Student: The target is a TIGR02391 family protein, with this sequence: MNWEELHPKVRQLAEERFNNNFYADAISMTLREVNSIVKAEILRLTGTEYDGINLMRQAFGFQYNNGNLERNARILFVPDLTTESRRNIQDGYRNIFVGAMSAIRNPKAHENMNPDESKTRHLLQLSSLLFIKLEEAGLQIPVE

The starting binder is an antibody Fv: VH: QVQLLESGAELARPGASVKLSCKASGYTSTSNSAQWVRQRPGQGLEWIGAIDLFNGPTRYSQKFKGKATLTADTSSSTASMQLSSLASEDSAVYYCARVEVGGEYWGQGTSVTVSS VL: DIQMTQSPSSLSASLGGKVTITCKANQDIGKLLAWYQHKPGKGPRLLIYYSSRLESGISSRFSGSGSGRDYSFSISNLEPEDAATYYCLQLKTDPWTFGGGTKLEIK

This is the structural model for those sequences.
């Protein structure tokens, strides 16, 4: 595992678990942290606690209908939503965060997950991307 | 870097109203909100309420419903709080906090003194 | 409303020392708790959010921990500028409520 190529938060959460072959737990801890960071940020902004799939929709979602931006995104991965390309990028990353919550972080999906080392490396790389995108969007990702 | 400009100290008579303001500059995110907190002499901090400048909803502590009214002007990035029917127990320092994605910024406070 | 019981109400400690302050909620608040520093003539300053997360630009001498109803905040290697009143704040349910505060004096 090349930990230096990953976001430092992934190494902080996953390295010991990975080295002790606790692969599902290593993946789960990184995605729980993604959820917790977004939750804390949305709570600070809105006063409302969301979780999982709904949290990611509330954080990154927008409404654009027939040339009209009816609802802006609260947390942007792009400078604004004025172009179709920027809207596609924003919606794409929203879907990646939603998918990570539903398919990977979900407690039932975690309980049934039995990844080998190779699959775990790929999933930790995905977690790393999520932390990188959050930092690019302006969130703080503290590493101890 | 976000900078806050707060309205000045207020001296009022019982029964009057005052309006405190909190203007922010240097915000970079589309999502921001304002929180209002007070400290009465010799007391701790109390949360009054918040306004979400992103879409306008307000939230109030029940204690301050009818006392405080929160508004915002998104074009000037100004959050305001009107305090009505002032009484001596409303004498306090009132703080504004502005929250954006990844940041929280507090004013130095505005003194309100209610005297007979 | 959620009540926050903060202890102690005042504390005196020496330079270079360590102090610990606690807050207990009357119900589970799910780590939705922040710690603030407040000095006379200045606005409050966020130190810790989500129970243990250090705000950007805040020294790692400050730390927080806890879950459920029980939360702790510590300052290590005390410096003169740490003299202040410290507050916890729960953000689980409106109204957001502060603890009673802890006045820290440095001797």
């Amino acid at each position: 595992m090349n930990w230096e190529e990953l976001h430092p938060k992934v190494r902080q959460l996953a390295e010991e678990r990975f080295n002790n072959n606790f692969y599902a737990d290593a993946i789960s801890m990184t995605l729980r942290e993604v959820n917790s960071i977004v939750k804390a940020e949305i709570l600070r902004l809105t006063g409302t606690e969301y979780d999982g799939i709904n949290l990611m929709r509330q954080a990154f979602g927008f409404q654009y209908n027939n040339g009209n931006l009816e609802r802006n995104a609260r947390i942007l991965f792009v400078p604004d939503l004025t172009t179709e390309s920027r809207r596609n990028i924003q919606d794409g990353y929203r879907n990646i965060f939603v998918g990570a919550m539903s398919a990977i972080r979900n407690p039932k999906a975690h309980e049934n997950m039995n990844p080998d080392e190779s699959k775990t490396r790929h999933l930790l790389q995905l977690s790393s991307l999520l932390f990188i995108k959050l930092e690019e969007a302006g969130l703080q990702i503290p590493v101890e | 870097q976000v900078q806050l400009l707060e309205s000045g100290a207020e001296l009022a008579r019982p029964g009057a109203s005052v309006k405190l303001s909190c203007k922010a500059s240097g915000y970079t995110s589309t999502s921001n909100s304002a929180q209002w907190v007070r400290q009465r002499p010799g007391q701790g901090l109390e949360w009054i309420g918040a306004i979400d400048l992103f879409n306008g909803p307000t939230r109030y502590s029940q204690k301050f419903k009818g006392k405080a009214t929160l508004t915002a002007d998104t074009s000037s990035s100004t959050a305001s709080m009107q305090l009505s029917s002032l009484a001596s127990e409303d004498s306090a320092v009132y703080y504004c906090a502005r929250v954006e994605v990844g940041g929280e910024y507090w004013g130095q406070g505005t003194s309100v003194t209610v005297s007979s | 409303d959620i009540q926050m019981t903060q202890s102690p109400s005042s504390l005196s400690a020496s330079l270079g020392g360590k102090v610990t302050i606690t807050c207990k909620a009357n119900q589970d608040i799910g780590k939705l708790l922040a710690w603030y520093q407040h000095k006379p003539g200045k606005g409050p300053r966020l130190l810790i959010y989500y129970s243990s997360r250090l705000e950007s630009g805040i020294s790692s001498r400050f730390s927080g921990s806890g879950s459920g109803r029980d939360y702790s905040f510590s300052i290590s290697n005390l410096e003169p500028e740490d003299a202040a009143t410290y507050y916890c704040l729960q953000l689980k349910t409106d109204p957001w409520t502060f603890g009673g505060g802890t006045k820290l004096e440095i001797k």

Where do they meet?

Tutor: The site covers the target's helical stretch from E33 to T46, the following loop with E49, and segments R71 to L76 and A137 to P142. Structures and binding outcomes here are all computer predictions, not measurements. HC and LC mark the binder's heavy and light chains, each numbered sequentially; unprefixed residues are the target's. Each mutant is made from, and compared with, the incumbent, the best design so far.

Student: How does HC T30S look for binding?

Tutor: Unremarkable, with predicted binding about unchanged. In CDR-H1, threonine hydrogen-bonds to the A73 backbone, while serine only grazes that loop, so the bond seems dispensable. The starting design stays.

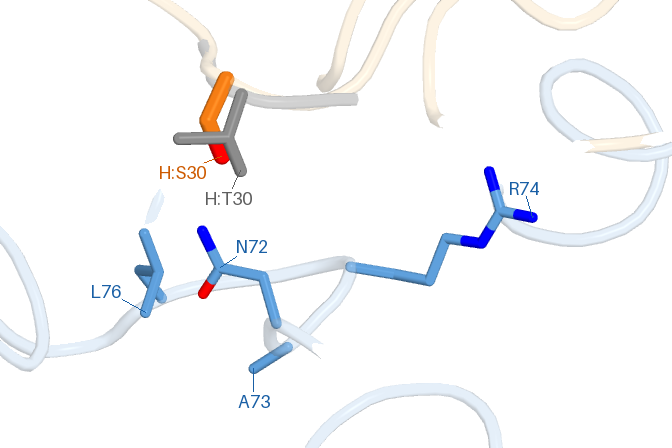
HC T30S beside N72, A73, R74 and L76, with the old side chain gray, the new one orange and target residues blue. Here and below, any dashes link polar atoms that lie close in one sampled model; the text follows the consensus of the predictions, so the two can differ.

Student: Does HC P57R make the antibody bind better?

Tutor: Yes, predicted binding goes up. The CDR-H2 proline has no steady contact, whereas the long arginine reaches T48 with a hydrogen bond. LC R53 also gains packing on P142. This mutant becomes the incumbent.

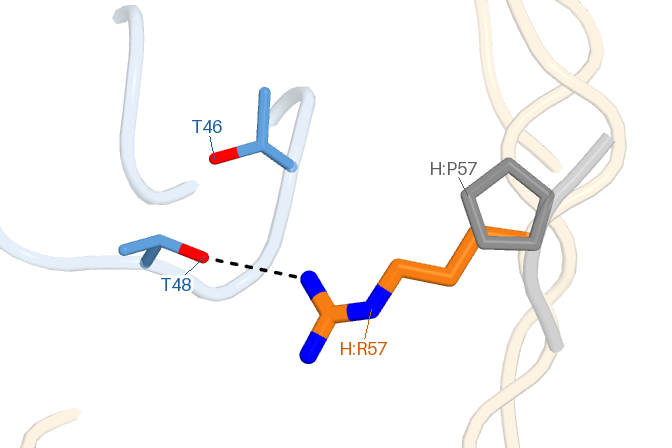
HC P57R near T46 and T48.

Student: Is HC E104Q + LC R53M + LC K92R likely to gain or lose affinity?

Tutor: It is predicted to lose affinity. Two salt bridges disappear: HC E104 in CDR-H3 with R44, and LC R53 in CDR-L2 with E33. LC R92 preserves the bridge to E49, so the neutralized charges are the likelier causes.

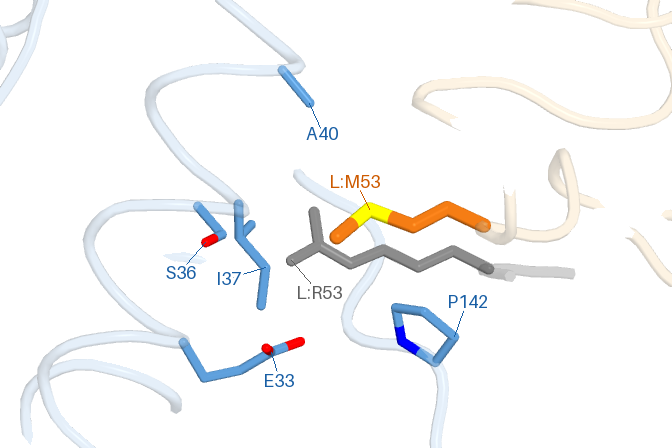
LC R53M near E33, S36, I37 and P142.

Student: How does HC V99Y + HC V101Y look?

Tutor: Very poor; predicted binding deteriorates sharply. In CDR-H3, HC V99 rests against R44, and HC V101 against I75, G138 and L139. Two tyrosines may be too bulky, but the mutant cannot be placed reliably, so its contacts are unknown.

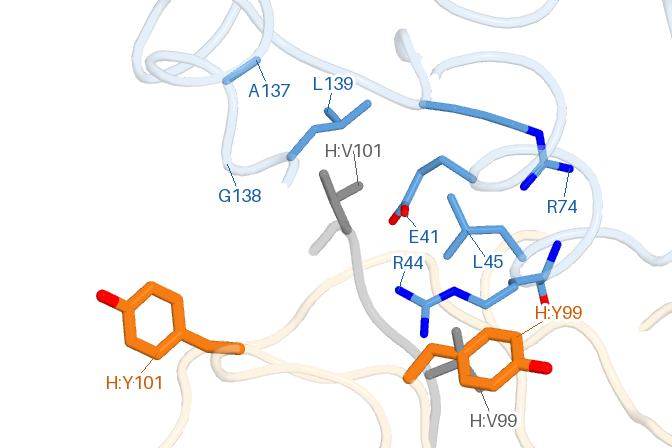
HC V99Y + HC V101Y laid onto the incumbent's pose, near R44, G138 and L139.

Student: Does HC T30S + HC V101L + LC Y50K improve binding?

Tutor: No, it is predicted to bind far worse. Lysine still hydrogen-bonds to S36 but gives up the CDR-L2 tyrosine's packing on S36 and A40. Leucine trades G138 for E41, and serine loosens contact with A73 and L76. HC T30S was neutral alone, so suspicion falls on the other two.

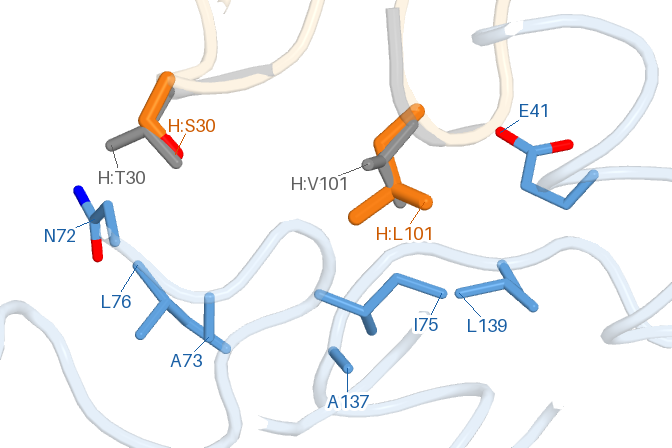
HC V101L + HC T30S with E41, A73, I75, L76 and L139.

Student: Should HC D52L gain or lose affinity?

Tutor: A large loss is predicted. The CDR-H2 aspartate forms a salt bridge with R74; leucine is similar in size but uncharged, and no reliable pose emerges. This single mutation suggests the charge pair is an anchor.

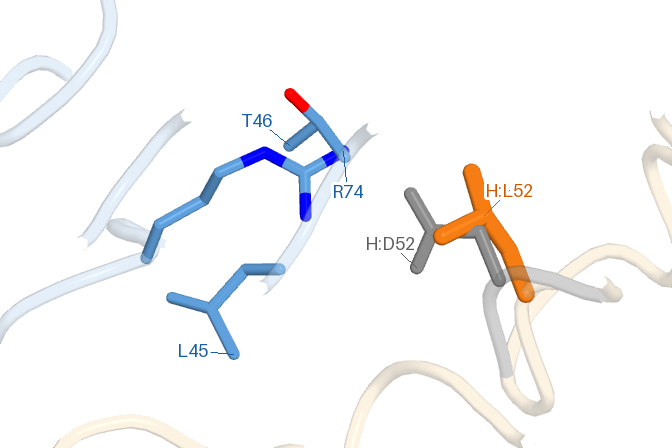
HC D52L laid onto the incumbent's pose, near L45, T46 and R74.

Student: How does LC S56G look for binding?

Tutor: Unremarkable; predicted binding holds, and the incumbent stays. Glycine loses serine's packing on Q140 but keeps the backbone hydrogen bond to it, so this CDR-L2 side chain probably adds little.

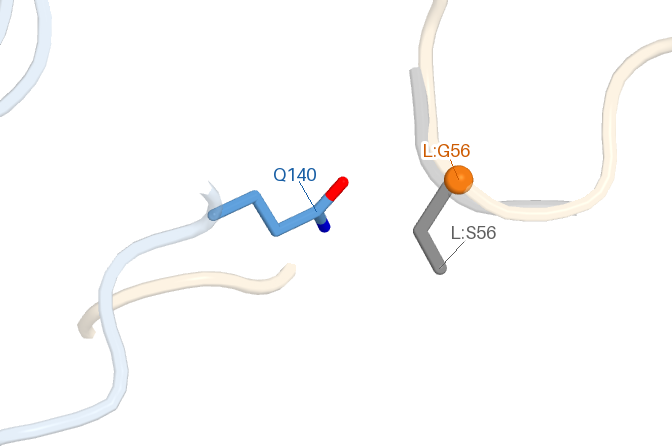
LC S56G beside Q140.

Student: Does HC S31E + HC R57S bind better?

Tutor: No, modelled binding is worse. HC S31 lies against L45 and R74 and hydrogen-bonds to R74, whereas glutamate finds no steady partner despite that positive charge nearby. HC R57S removes the T48 bond, so either mutation could be responsible.

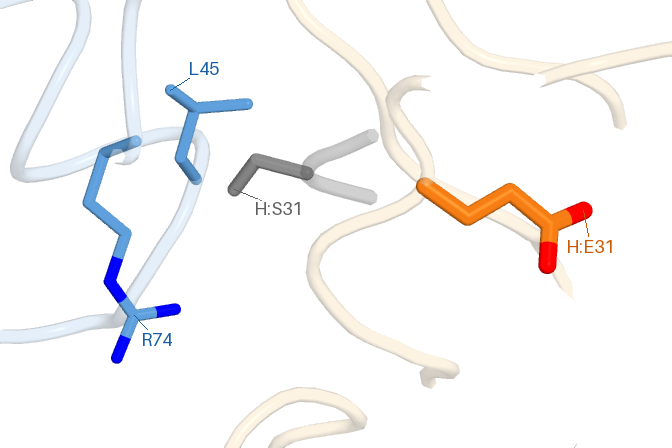
HC S31E near L45 and R74.

Student: Which way is affinity likely to go with HC S31N + HC G102F + HC G103P?

Tutor: Steeply down in the prediction, with no trustworthy pose. The HC G102 backbone normally hydrogen-bonds to E41 and Q140, while HC G103 skims R44. Replacing flexible glycines with a bulky ring and a rigid proline may distort CDR-H3, and asparagine may disturb the R74 contact.

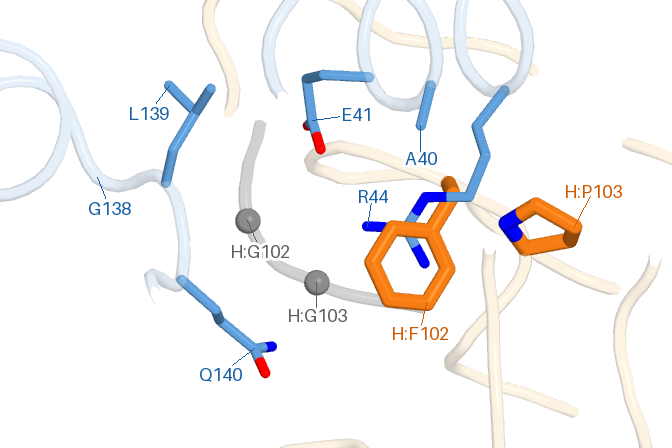
HC G102F + HC G103P laid onto the incumbent's pose, near E41, R44 and Q140.

Student: How about HC S33P + LC S52N + LC S56E?

Tutor: Very poor; computed binding falls a long way. Proline touches L45 but lacks serine's hydrogen bond to its backbone, and neighbouring HC T30 and HC S31 lose their bonds to A73 and R74. LC position 52 makes no steady contact either way, and LC E56 still bonds to Q140, though without packing. A disturbed CDR-H1 is a plausible cause.

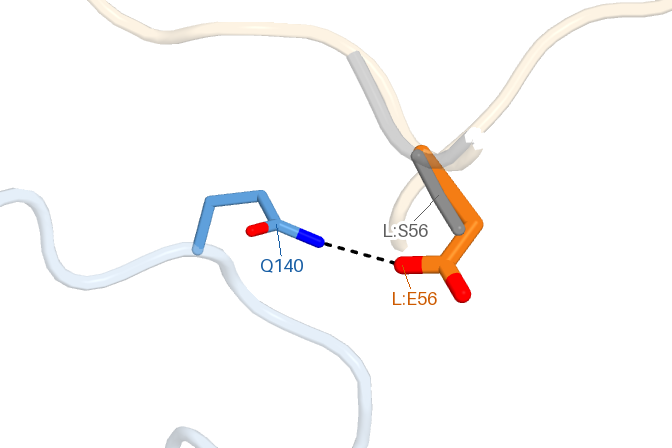
LC S56E beside Q140, with the old binder laid onto the new pose.

Student: Does HC S31T make it bind better?

Tutor: No, it is predicted to bind worse. Threonine stays against R74, now bonding to its backbone, but loses L45, and the LC S56 bond to Q140 also goes. Even an added methyl group seems to fit poorly here.

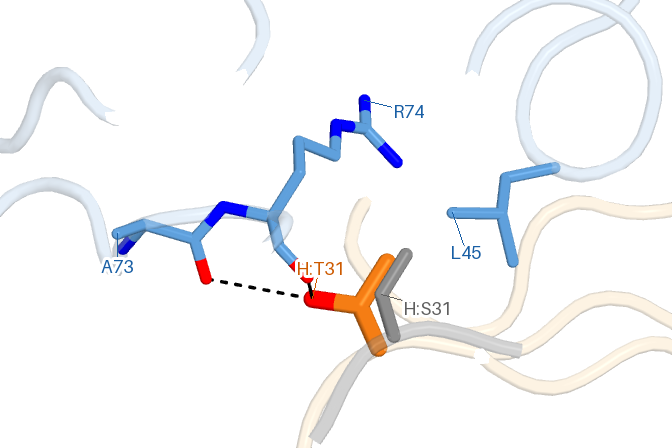
HC S31T near L45, A73 and R74.

Student: Is HC V101I + LC R53Y likely to gain or lose affinity?

Tutor: A large gain is predicted, making this the incumbent. Isoleucine retains I75, G138 and L139 and adds E41. Tyrosine replaces the E33 salt bridge with a hydrogen bond and lies against E33, I37 and P142. Fuller packing probably helps, although neither mutation can be credited alone.

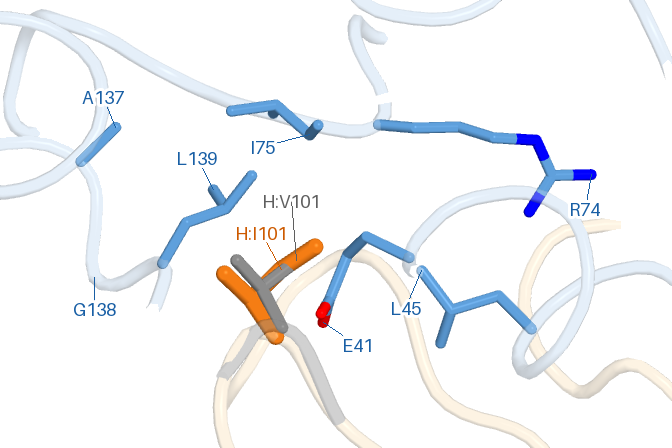
HC V101I among E41, I75, G138 and L139.

Student: How does HC T30W + HC D52Q look?

Tutor: Poor; predicted binding deteriorates. Tryptophan leans on N72, which threonine only brushes, but glutamine rests on T46 in place of the R74 salt bridge. HC F54 also loses R71 and N72. As with HC D52L, the missing negative charge is a likely cause.

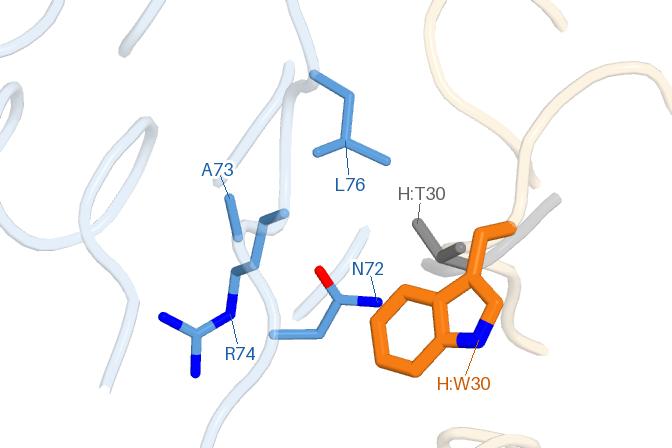
HC T30W beside N72, A73, R74 and L76.

Student: Does HC F54E + HC V99I improve binding?

Tutor: No, predicted binding stays about the same, so neither is kept. The CDR-H2 phenylalanine spans R71 to R74, while glutamate touches only R74. Isoleucine keeps valine's contacts with R44 and L45. Either the ring is dispensable or new packing elsewhere compensates.

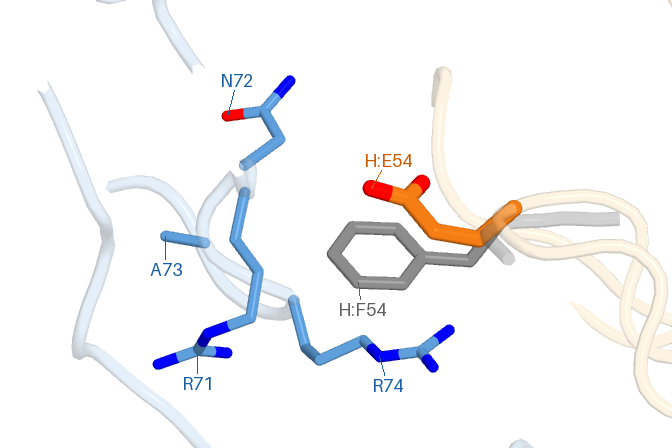
HC F54E beside R71, N72, A73 and R74.

Student: Would HC S33G + LC Y49V gain or lose affinity?

Tutor: It is expected to lose affinity. Glycine has no hydroxyl for the L45 backbone, and valine gives up the framework tyrosine's packing on A40. New CDR-H3 backbone bonds to R44 apparently cannot make up the difference.

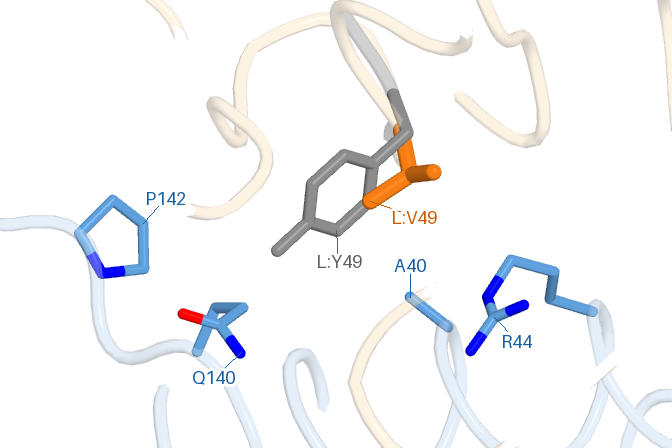
LC Y49V near A40, R44, Q140 and P142.

Student: How does HC N32S + LC L32A + LC L91M look for binding?

Tutor: Promising: predicted binding improves, and this becomes the incumbent. Alanine in CDR-L1 largely withdraws from L43 and E49, while LC Y50 gains packing on L43 and a hydrogen bond to E49, perhaps using the vacated room. Methionine in CDR-L3 keeps leucine's L43 contact, and HC position 32 only grazes L45 either way. Their separate contributions are unknown.

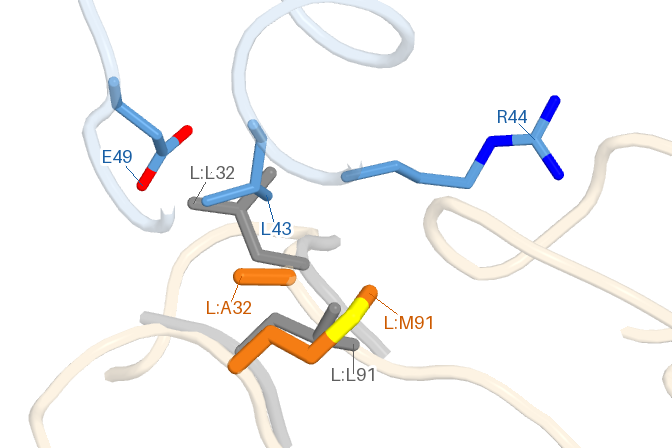
LC L32A + LC L91M near L43, R44 and E49.

Student: Does HC F54T + LC Y49F + LC Y53E bind better?

Tutor: No, it is predicted to bind far worse. Glutamate gives up LC Y53's broad packing and its bonds to E33 and S36, and puts a negative charge beside E33, probably repelling it. Phenylalanine keeps A40 but loses R44, while threonine exchanges packing along R71 to R74 for a hydrogen bond to R74.

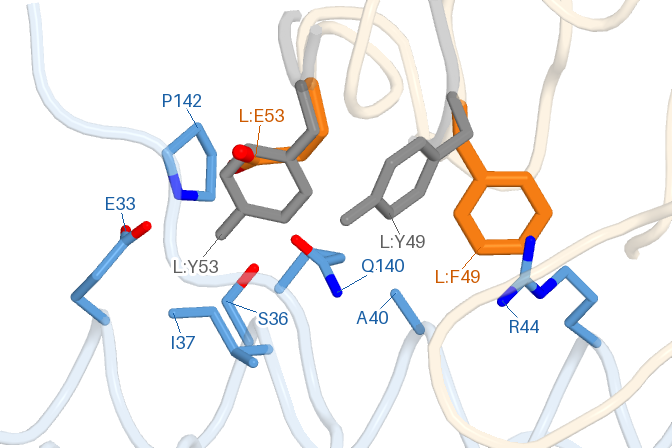
LC Y53E + LC Y49F near E33, S36, A40 and R44.

Student: Which design is best overall?

Tutor: The one carrying HC N32S + HC P57R + HC V101I + LC L32A + LC R53Y + LC L91M. It is predicted to bind far better than the start, with a confidently modelled interface. Its sequence is: VH: QVQLLESGAELARPGASVKLSCKASGYTSTSSSAQWVRQRPGQGLEWIGAIDLFNGRTRYSQKFKGKATLTADTSSSTASMQLSSLASEDSAVYYCARVEIGGEYWGQGTSVTVSS VL: DIQMTQSPSSLSASLGGKVTITCKANQDIGKALAWYQHKPGKGPRLLIYYSSYLESGISSRFSGSGSGRDYSFSISNLEPEDAATYYCLQMKTDPWTFGGGTKLEIK

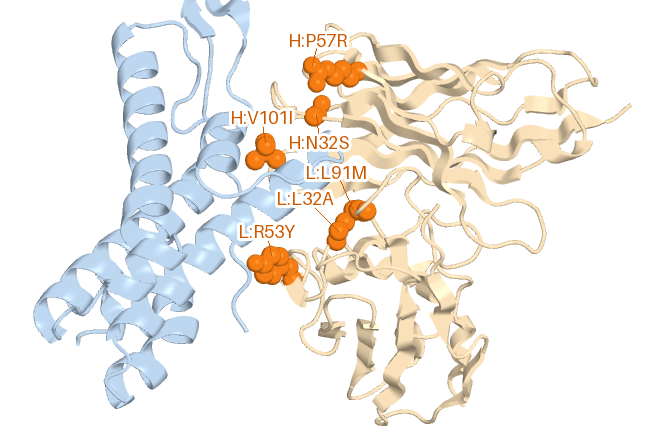
The final complex, with the target pale blue, the binder pale orange and side chains that differ from the start as orange spheres.

Student: What does this target want from a binder?

Tutor: The predictions favor complementary charges: HC D52 against R74, HC E104 and LC E55 against R44, and a positive LC position 92 against E49. Along the helix they favor tyrosines at LC positions 49, 50 and 53, with a small LC A32 and hydrophobic LC M91 near L43. CDR-H3 suits valine or isoleucine at HC positions 99 and 101, followed by glycines, and CDR-H1 suits serines at HC positions 31 and 33. Arginine is favored over proline at HC position 57, though its T48 bond is not evident in the final complex.

They argue against removing the HC D52 charge or enlarging HC S31. Less directly, since these come in combinations, they disfavor aromatic bulk in CDR-H3, proline at HC positions 33 and 103, and an acid facing E33.